The target is a DUF2018 domain-containing protein from an unclassified Arcobacter, and the sequence used here may be a single domain of it. The binding site is largely helical, with hydrophobic patches flanked by charged side chains and a few loop residues. The binder is a 69-residue minibinder that meets this site with two helices.

Target sequence: MPNYEALFEDEDDLFAGTPKSKFLDAIKNANTQIVDEELDRIIEKYAIMELLLSENKGDDFDINRVLEQYSLKNSQQVEEMKKSLYIEFTGEVIQRLDS

Starting binder: SPEETIRQLREIFEGSREVRAAYLYRLVAKQAGSPEEKARKDAQVEAILAIFDRNMEHLLAYFLEVLTQ

Computed backbone of the complex, before any changes:
């Protein structure tokens, strides 16, 4: 399987930039109401996921330590997921603009 | 239960897979000049989607381990 970074840098054809740069462009240049709503959806997803992971845990449960521990061991996987999530946001905005 | 929590988390990640796929294939259609080039770029999209799926499962397995401790 090719390197994930190579998939985005191969000829530069999929993006005129990076997933992050397209995400930032959508925030700056797309319809403000659509952007606000899609950003709110990201926050809502995070809130739900945090509640699910914390549910029925004792006082010594620390979600920040759980996430930090994963990130320290799996930094490449986290970066790959971030790129996919940048793509998701941009795709949601563009899909709504074209409908 | 930990297993139900993982199922709910998976649904959150998977709920947007179709959007990611649609956007990536749209970029291919916009950029591809020939049928051969389009086929190669479609394969790149499939690889990007597969990498997300693999990383999602890896993260969820970790969360399951944490939840069962």
């Amino acid at each position: 399987m090719p390197n994930y970074e190579a998939l985005f840098e191969d000829e530069d054809d999929l993006f005129a930039g990076t997933p992050k740069s397209k995400f930032l462009d959508a925030i700056k240049n797309a319809n403000t109401q659509i952007v606000d709503e899609e950003l709110d959806r990201i926050i809502e997803k995070y809130a739900i996921m945090e509640l699910l992971l914390s549910e029925n845990k004792g006082d010594d449960f620390d979600i920040n330590r759980v996430l930090e521990q994963y990130s320290l061991k799996n930094s490449q996987q986290v970066e790959e997921m971030k790129k996919s999530l940048y793509i998701e946001f941009t795709g949601e905005v563009i899909q709504r603009l074209d409908s | 239960s930990p297993e139900e929590t993982i199922r709910q988390l998976r649904e959150i990640f998977e709920g947007s897979r179709e959007v990611r796929a649609a956007y990536l294939y749209r970029l291919v259609a916009k950029q591809a000049g020939s049928p051969e080039e389009k086929a190669r770029k479609d394969a790149q999209v499939e690889a990007i989607l597969a990498i997300f799926d693999r990383n999602m499962e890896h993260l969820l397995a970790y969360f399951l381990e944490v939840l069962t401790q």

All structures and binding outcomes below are computational estimates, and none has been measured. Each design makes one change to the running best, initially the starting binder. Residues belong to the binder unless identified as the target's.

The first design modifies helix 2 through Y62->L, and predicted affinity falls sharply. Y62 lies against target V66 and Y70 and hydrogen-bonds to the backbone of that valine. With leucine, the complex cannot be modelled reliably. Leucine has neither a flat ring nor a hydroxyl, so the loss may involve both packing and hydrogen bonding.

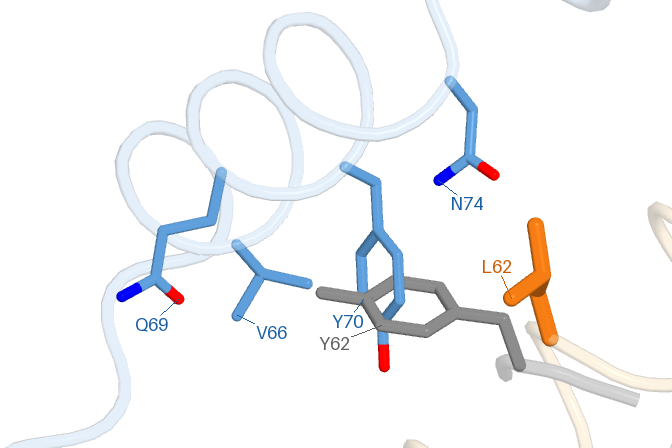
Y62->L beside target V66, Q69, Y70 and N74, with the old side chain gray, the new one orange and target residues blue. Dashes in these pictures mark polar contacts in a single prediction; the text goes by what most predictions agree on, which may be fewer bonds.

The modelled interaction between the target and the F63->L variant is essentially unaffected. In helix 2, F63 rests on target L53 and L67, whereas the smaller leucine reaches only the former. Elsewhere, L59 gains a backbone hydrogen bond to target Y70 and binder V66 loses one to target K57. An aliphatic side chain seems adequate on this leucine patch, but with no gain the change is not kept.

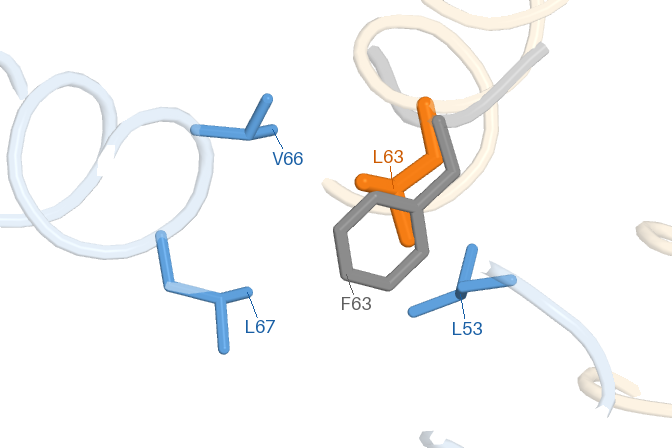
F63->L with target L53, V66 and L67.

When I12->T is introduced into helix 1, predicted binding stays about the same. Threonine, β-branched like isoleucine, keeps the packing against target K45 and M49, and the partly polar surroundings may accommodate its hydroxyl. Farther along the helix, contacts shift from target L14 and F15 toward target L7 and F8. The running best retains isoleucine.

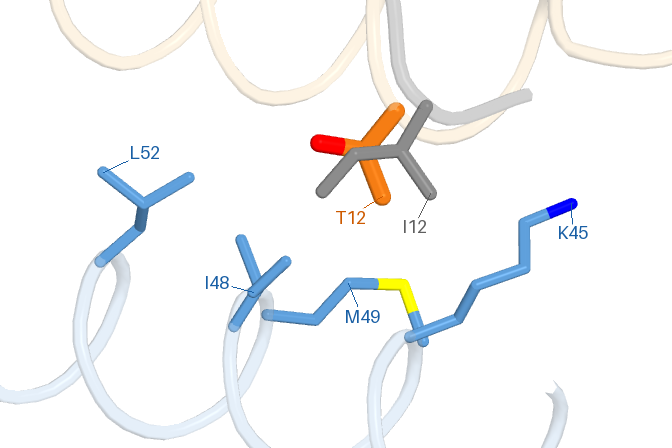
I12->T with target K45, I48, M49 and L52.

For the Q44->K variant, we would expect binding to be much weaker than the running best's. Q44, in helix 2, only grazes target L7, D10 and L14. Lysine might seem a natural partner for the aspartate, yet no dependable binding arrangement emerges. Such slight original contacts do not explain the size of the loss.

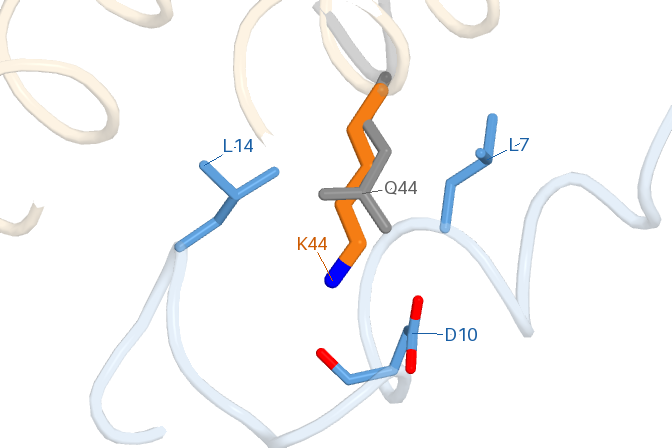
Q44->K laid onto the earlier design's pose, near target L7, D10 and L14.

With A47->W in helix 2, the binder's computed affinity drops steeply. The alanine methyl sits against target L7, and the tryptophan variant has no well-defined placement on the target. A plausible reading is that the chains approach too closely here to admit an indole ring.

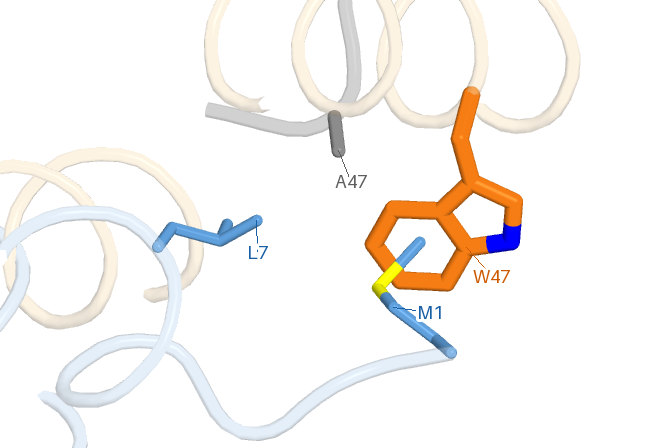
A47->W laid onto the earlier design's pose, near target M1 and L7.

The predicted interaction with the Q44->V variant suffers badly. Valine replaces the glutamine's light touch on target L7, D10 and L14 with a short hydrophobic group, and the docking again becomes uncertain. Since valine is uncharged, lysine's positive charge cannot be the whole explanation at this position.

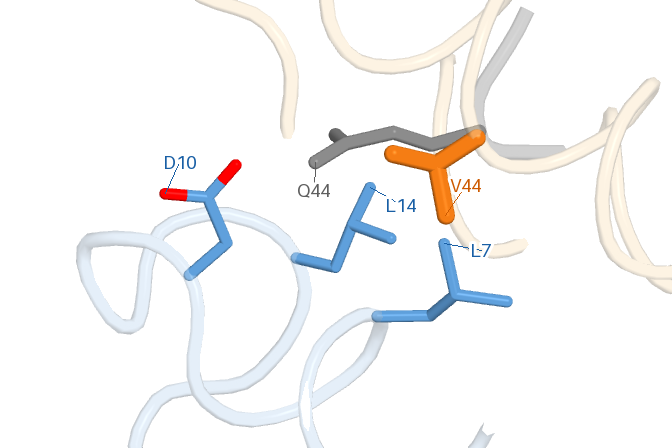
Q44->V laid onto the earlier design's pose, near target L7, D10 and L14.

Introducing R26->H into helix 1 greatly weakens modelled binding. R26 forms a salt bridge with target D98, while histidine makes no lasting contact with the target. I48 picks up target F15, but V19 loses target E92 and F52 loses target M81. Shorter and mostly neutral, histidine probably lacks the reach and charge to hold the aspartate.

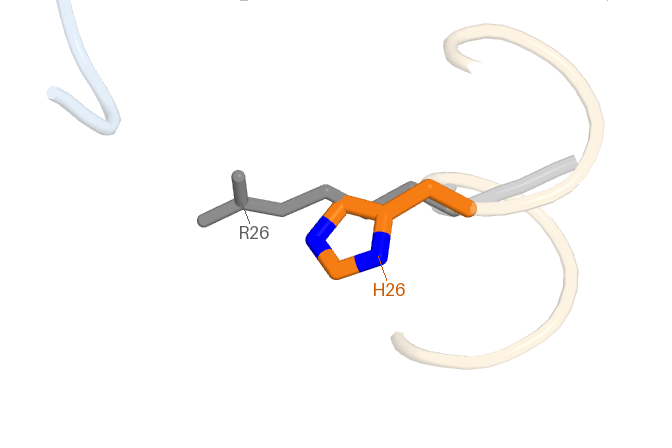
R26->H with the old binder laid onto the new pose, where no target residue is close enough to be drawn.

The S16->A variant is expected to bind on par with the running best. In helix 1, S16 both touches and hydrogen-bonds to target E88, and alanine preserves only the packing. That hydrogen bond therefore appears dispensable, at least when another small residue takes the place. The change is not carried forward.

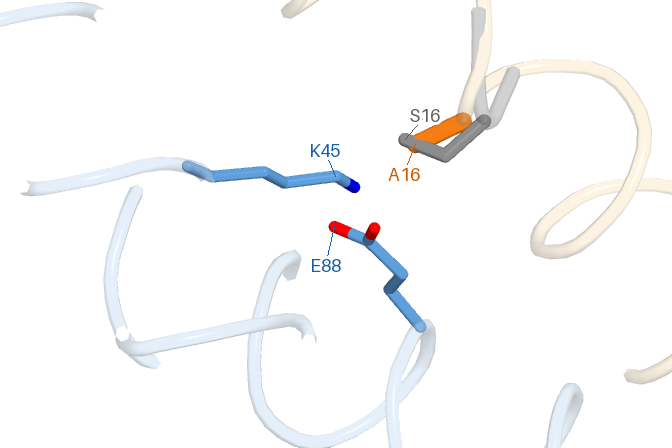
S16->A with target K45 and E88.

The next design alters helix 2 through N55->K, and predicted affinity falls far below the running best's. N55 packs against target Q77 and M81 and hydrogen-bonds to target E80. Lysine keeps the glutamine contact and forms a salt bridge with the glutamate, but leaves the methionine. I51 also loses target E80, although R20 gains a hydrogen bond to target S84. The compact amide seems to fit better than a long charged chain, even one that finds an opposite charge.

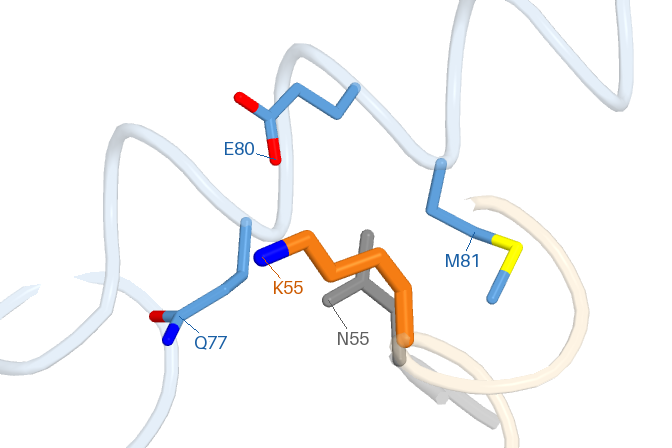
N55->K with target Q77, E80 and M81.

The computed interaction between the target and the H58->V variant deteriorates markedly. H58, in helix 2, lies against target Y70 and hydrogen-bonds to it. Valine can supply neither a ring nor a polar side-chain atom, and the model no longer settles on a credible complex. The target tyrosine appears to favor a flat, hydrogen-bonding partner.

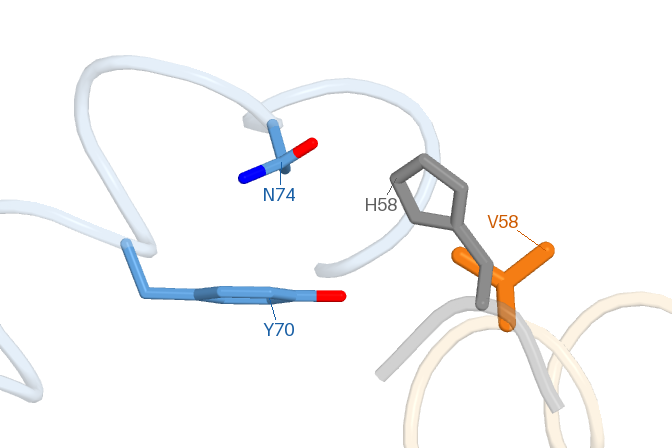
H58->V with target Y70 and N74.

When L67->I is placed at the end of helix 2, predicted binding is left essentially unchanged. Isoleucine still packs on target L53, but the backbone hydrogen bond to target K57 disappears, as does the contact between L9 and target L53. This end of the interface seems to tolerate a differently branched hydrophobe. Leucine stays in the running best.

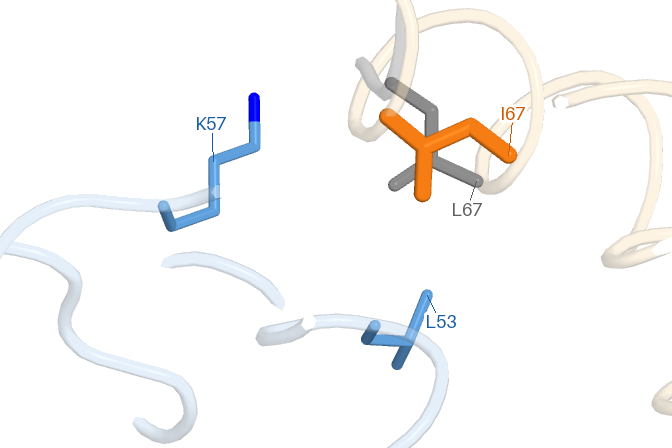
L67->I with target L53 and K57.

For the Y62->K variant, expected binding is far weaker than the running best's. The tyrosine's packing on target V66 and Y70 and its hydrogen bond to the target backbone give way to an unresolved binding mode. Neither hydrophobic leucine nor flexible, hydrogen-bonding lysine substitutes, which suggests that the position needs the rigid ring, perhaps with its hydroxyl.

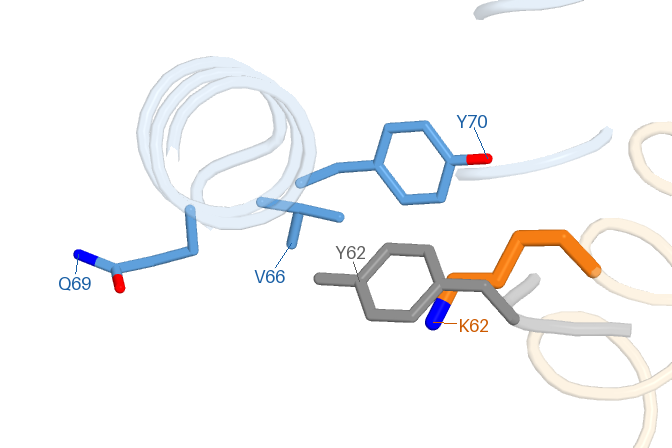
Y62->K with target V66, Q69 and Y70.

Modified through Q44->L, the binder loses much of its predicted affinity. Leucine is close to glutamine in size and could in principle pack with target L7 and L14, but it too yields no trustworthy complex. All three replacements remove a neutral amide, which may matter beside target D10 or within the binder itself. The faint contacts of Q44 leave the cause open.

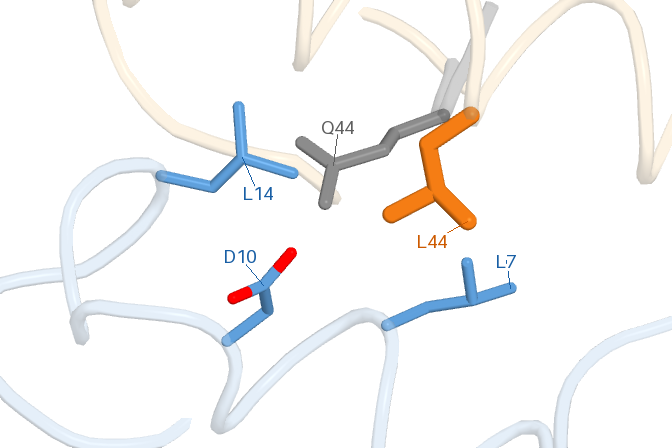
Q44->L laid onto the earlier design's pose, near target L7, D10 and L14.

The modelled interaction with the A50->M variant suffers heavily. A50, in helix 2, has no persistent contact with the target, yet with methionine the binder cannot be placed with confidence. The longer side chain might crowd the target's nearby N-terminus, but the contacts offer no explanation.

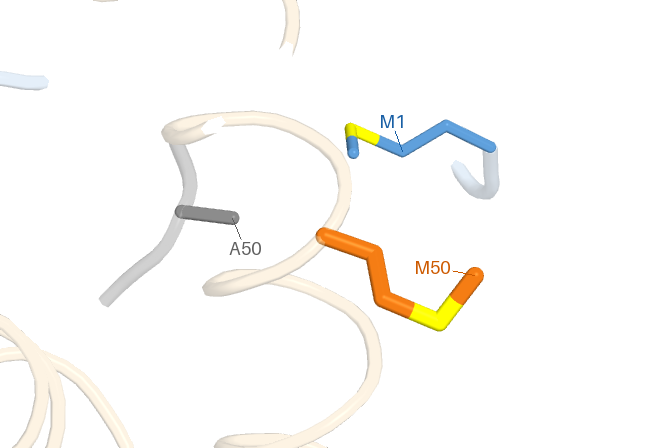
A50->M laid onto the earlier design's pose, near target M1.

When L9->N enters helix 1, predicted binding is weakened. L9 nestles against target M49, L52 and L53, which asparagine merely brushes. R20 gains hydrogen bonds to target S84 and H58 reaches target N74, while N55 loses target M81 and binder V66 loses its backbone bond to target K57. A polar amide is probably a poor match for this hydrophobic patch.

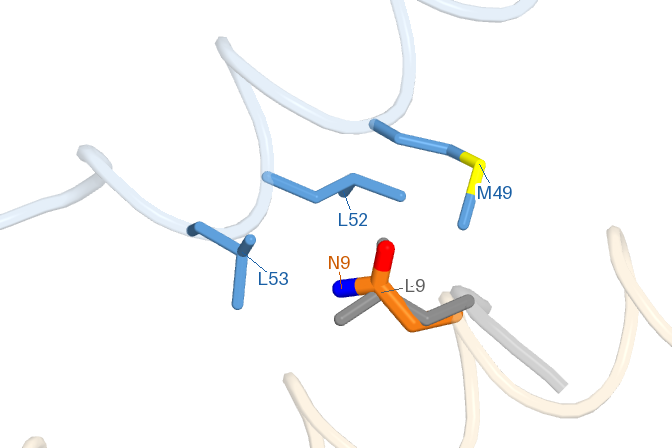
L9->N with target M49, L52 and L53.

We would expect the F52->L variant to bind much more weakly than the running best. From the middle of helix 2, F52 packs against target M81 and S84, and leucine leaves the binder's position on the target in doubt. Hydrophobicity alone is apparently insufficient, and the ring's breadth may be needed to fill this central space.

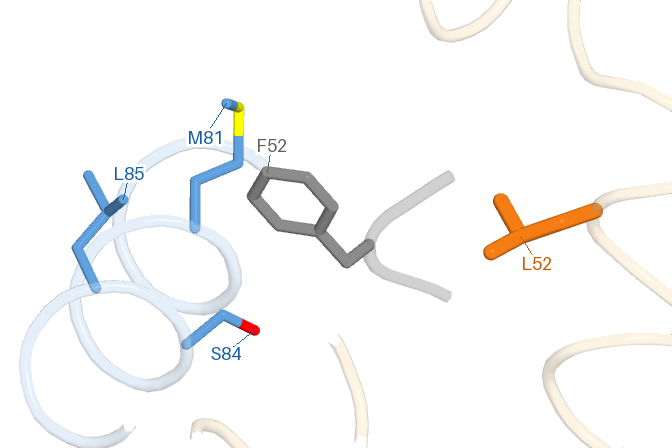
F52->L laid onto the earlier design's pose, near target M81, S84 and L85.

With F13->L in helix 1, the binder's predicted affinity rises. F13 spans target M49 and M81, whereas leucine touches only the former. F52 now reaches target L85, and A47 loses target L7. The smaller side chain may let neighboring residues settle more comfortably, though the contacts do not establish this. This design becomes the running best.

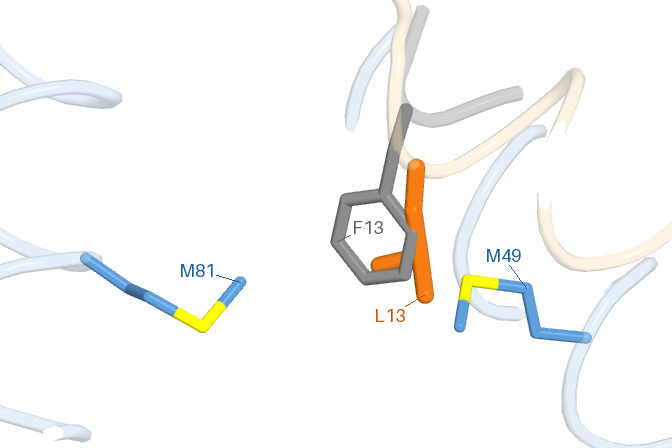
F13->L with target M49 and M81.

The computed interaction suffers when L59->V is added to the design carrying L13. In helix 2, L59 packs on target Y70 and M81 and makes a backbone hydrogen bond to that tyrosine. Valine keeps only the tyrosine packing, and F52 loses target L85, although Q44 gains contacts with target L7 and L14. Valine is probably too short to bridge the tyrosine and methionine, and the change is dropped.

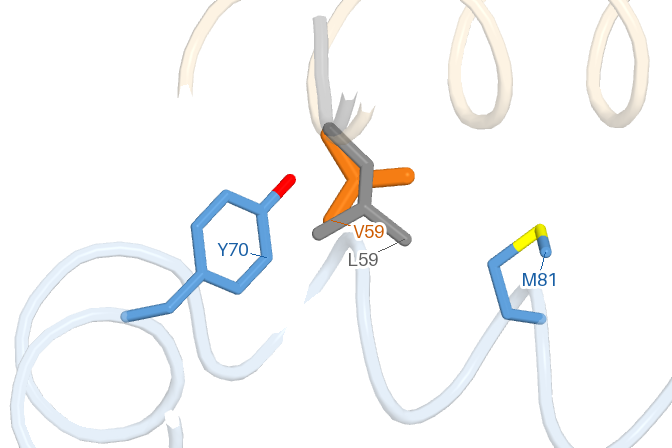
L59->V with target Y70 and M81.

When R20->I is introduced into helix 1 of the running best, predicted binding improves. R20 packs on target S84 and E88 and forms a salt bridge with the glutamate. Isoleucine gives up that bridge, keeps both packing contacts and adds target I87. Elsewhere, S16 gains a hydrogen bond to target K45, K30 pairs with target D98 and H58 meets target N74, while I12 loses target K45 and I48 and L13 loses target M49. Compact hydrophobic packing seems worth more here than the ion pair, although the wider rearrangement may contribute. The change is kept.

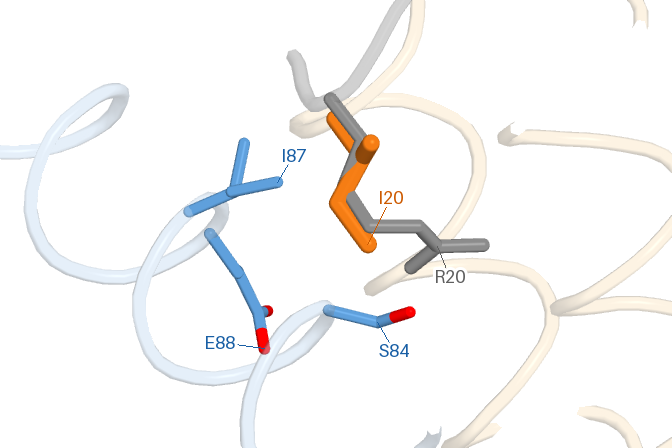
R20->I with target S84, I87 and E88.

The best design overall combines F13->L and R20->I. Its interface is modelled with confidence, and it is predicted to bind far better than the starting binder.

Final sequence: SPEETIRQLREILEGSREVIAAYLYRLVAKQAGSPEEKARKDAQVEAILAIFDRNMEHLLAYFLEVLTQ

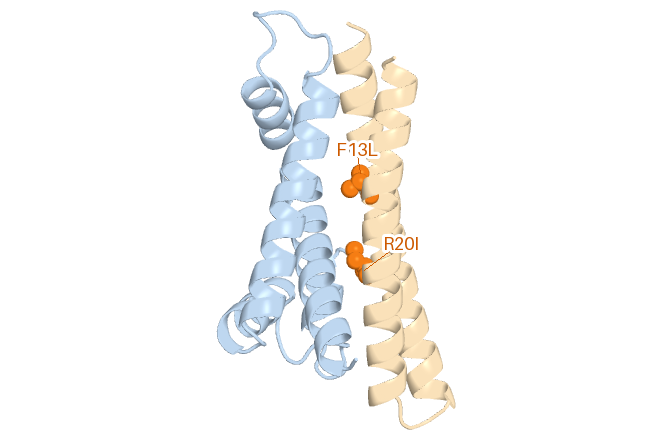
The final complex, with the target pale blue, the binder pale orange and side chains that differ from the start shown as orange spheres.

Against this target, the predictions favor hydrophobic packing along both helices, supported by particular polar contacts. On helix 1, they favor leucine at position 9 for target M49, L52 and L53, leucine over phenylalanine at 13, isoleucine at 20 beside target I87, and a long positive side chain at 26 for target D98. Y23 and L24 also pack against target F15 and I87, though neither is varied here.

On helix 2, the predictions favor F52 against target M81 and S84, the compact amide of N55 beside target E80, and H58, L59 and Y62 around target Y70. Conservative hydrophobic swaps at 63 and 67 appear tolerated, as do threonine at 12 and alanine at 16 in helix 1. The changes predicted to cost binding include removing the rings at 52, 58 or 62, shortening L59, making position 9 polar, enlarging A47 or A50, and replacing Q44 despite its slight contact. A salt bridge is not in itself a sign of better predicted binding: its value appears to depend on how the side chain fits its surroundings.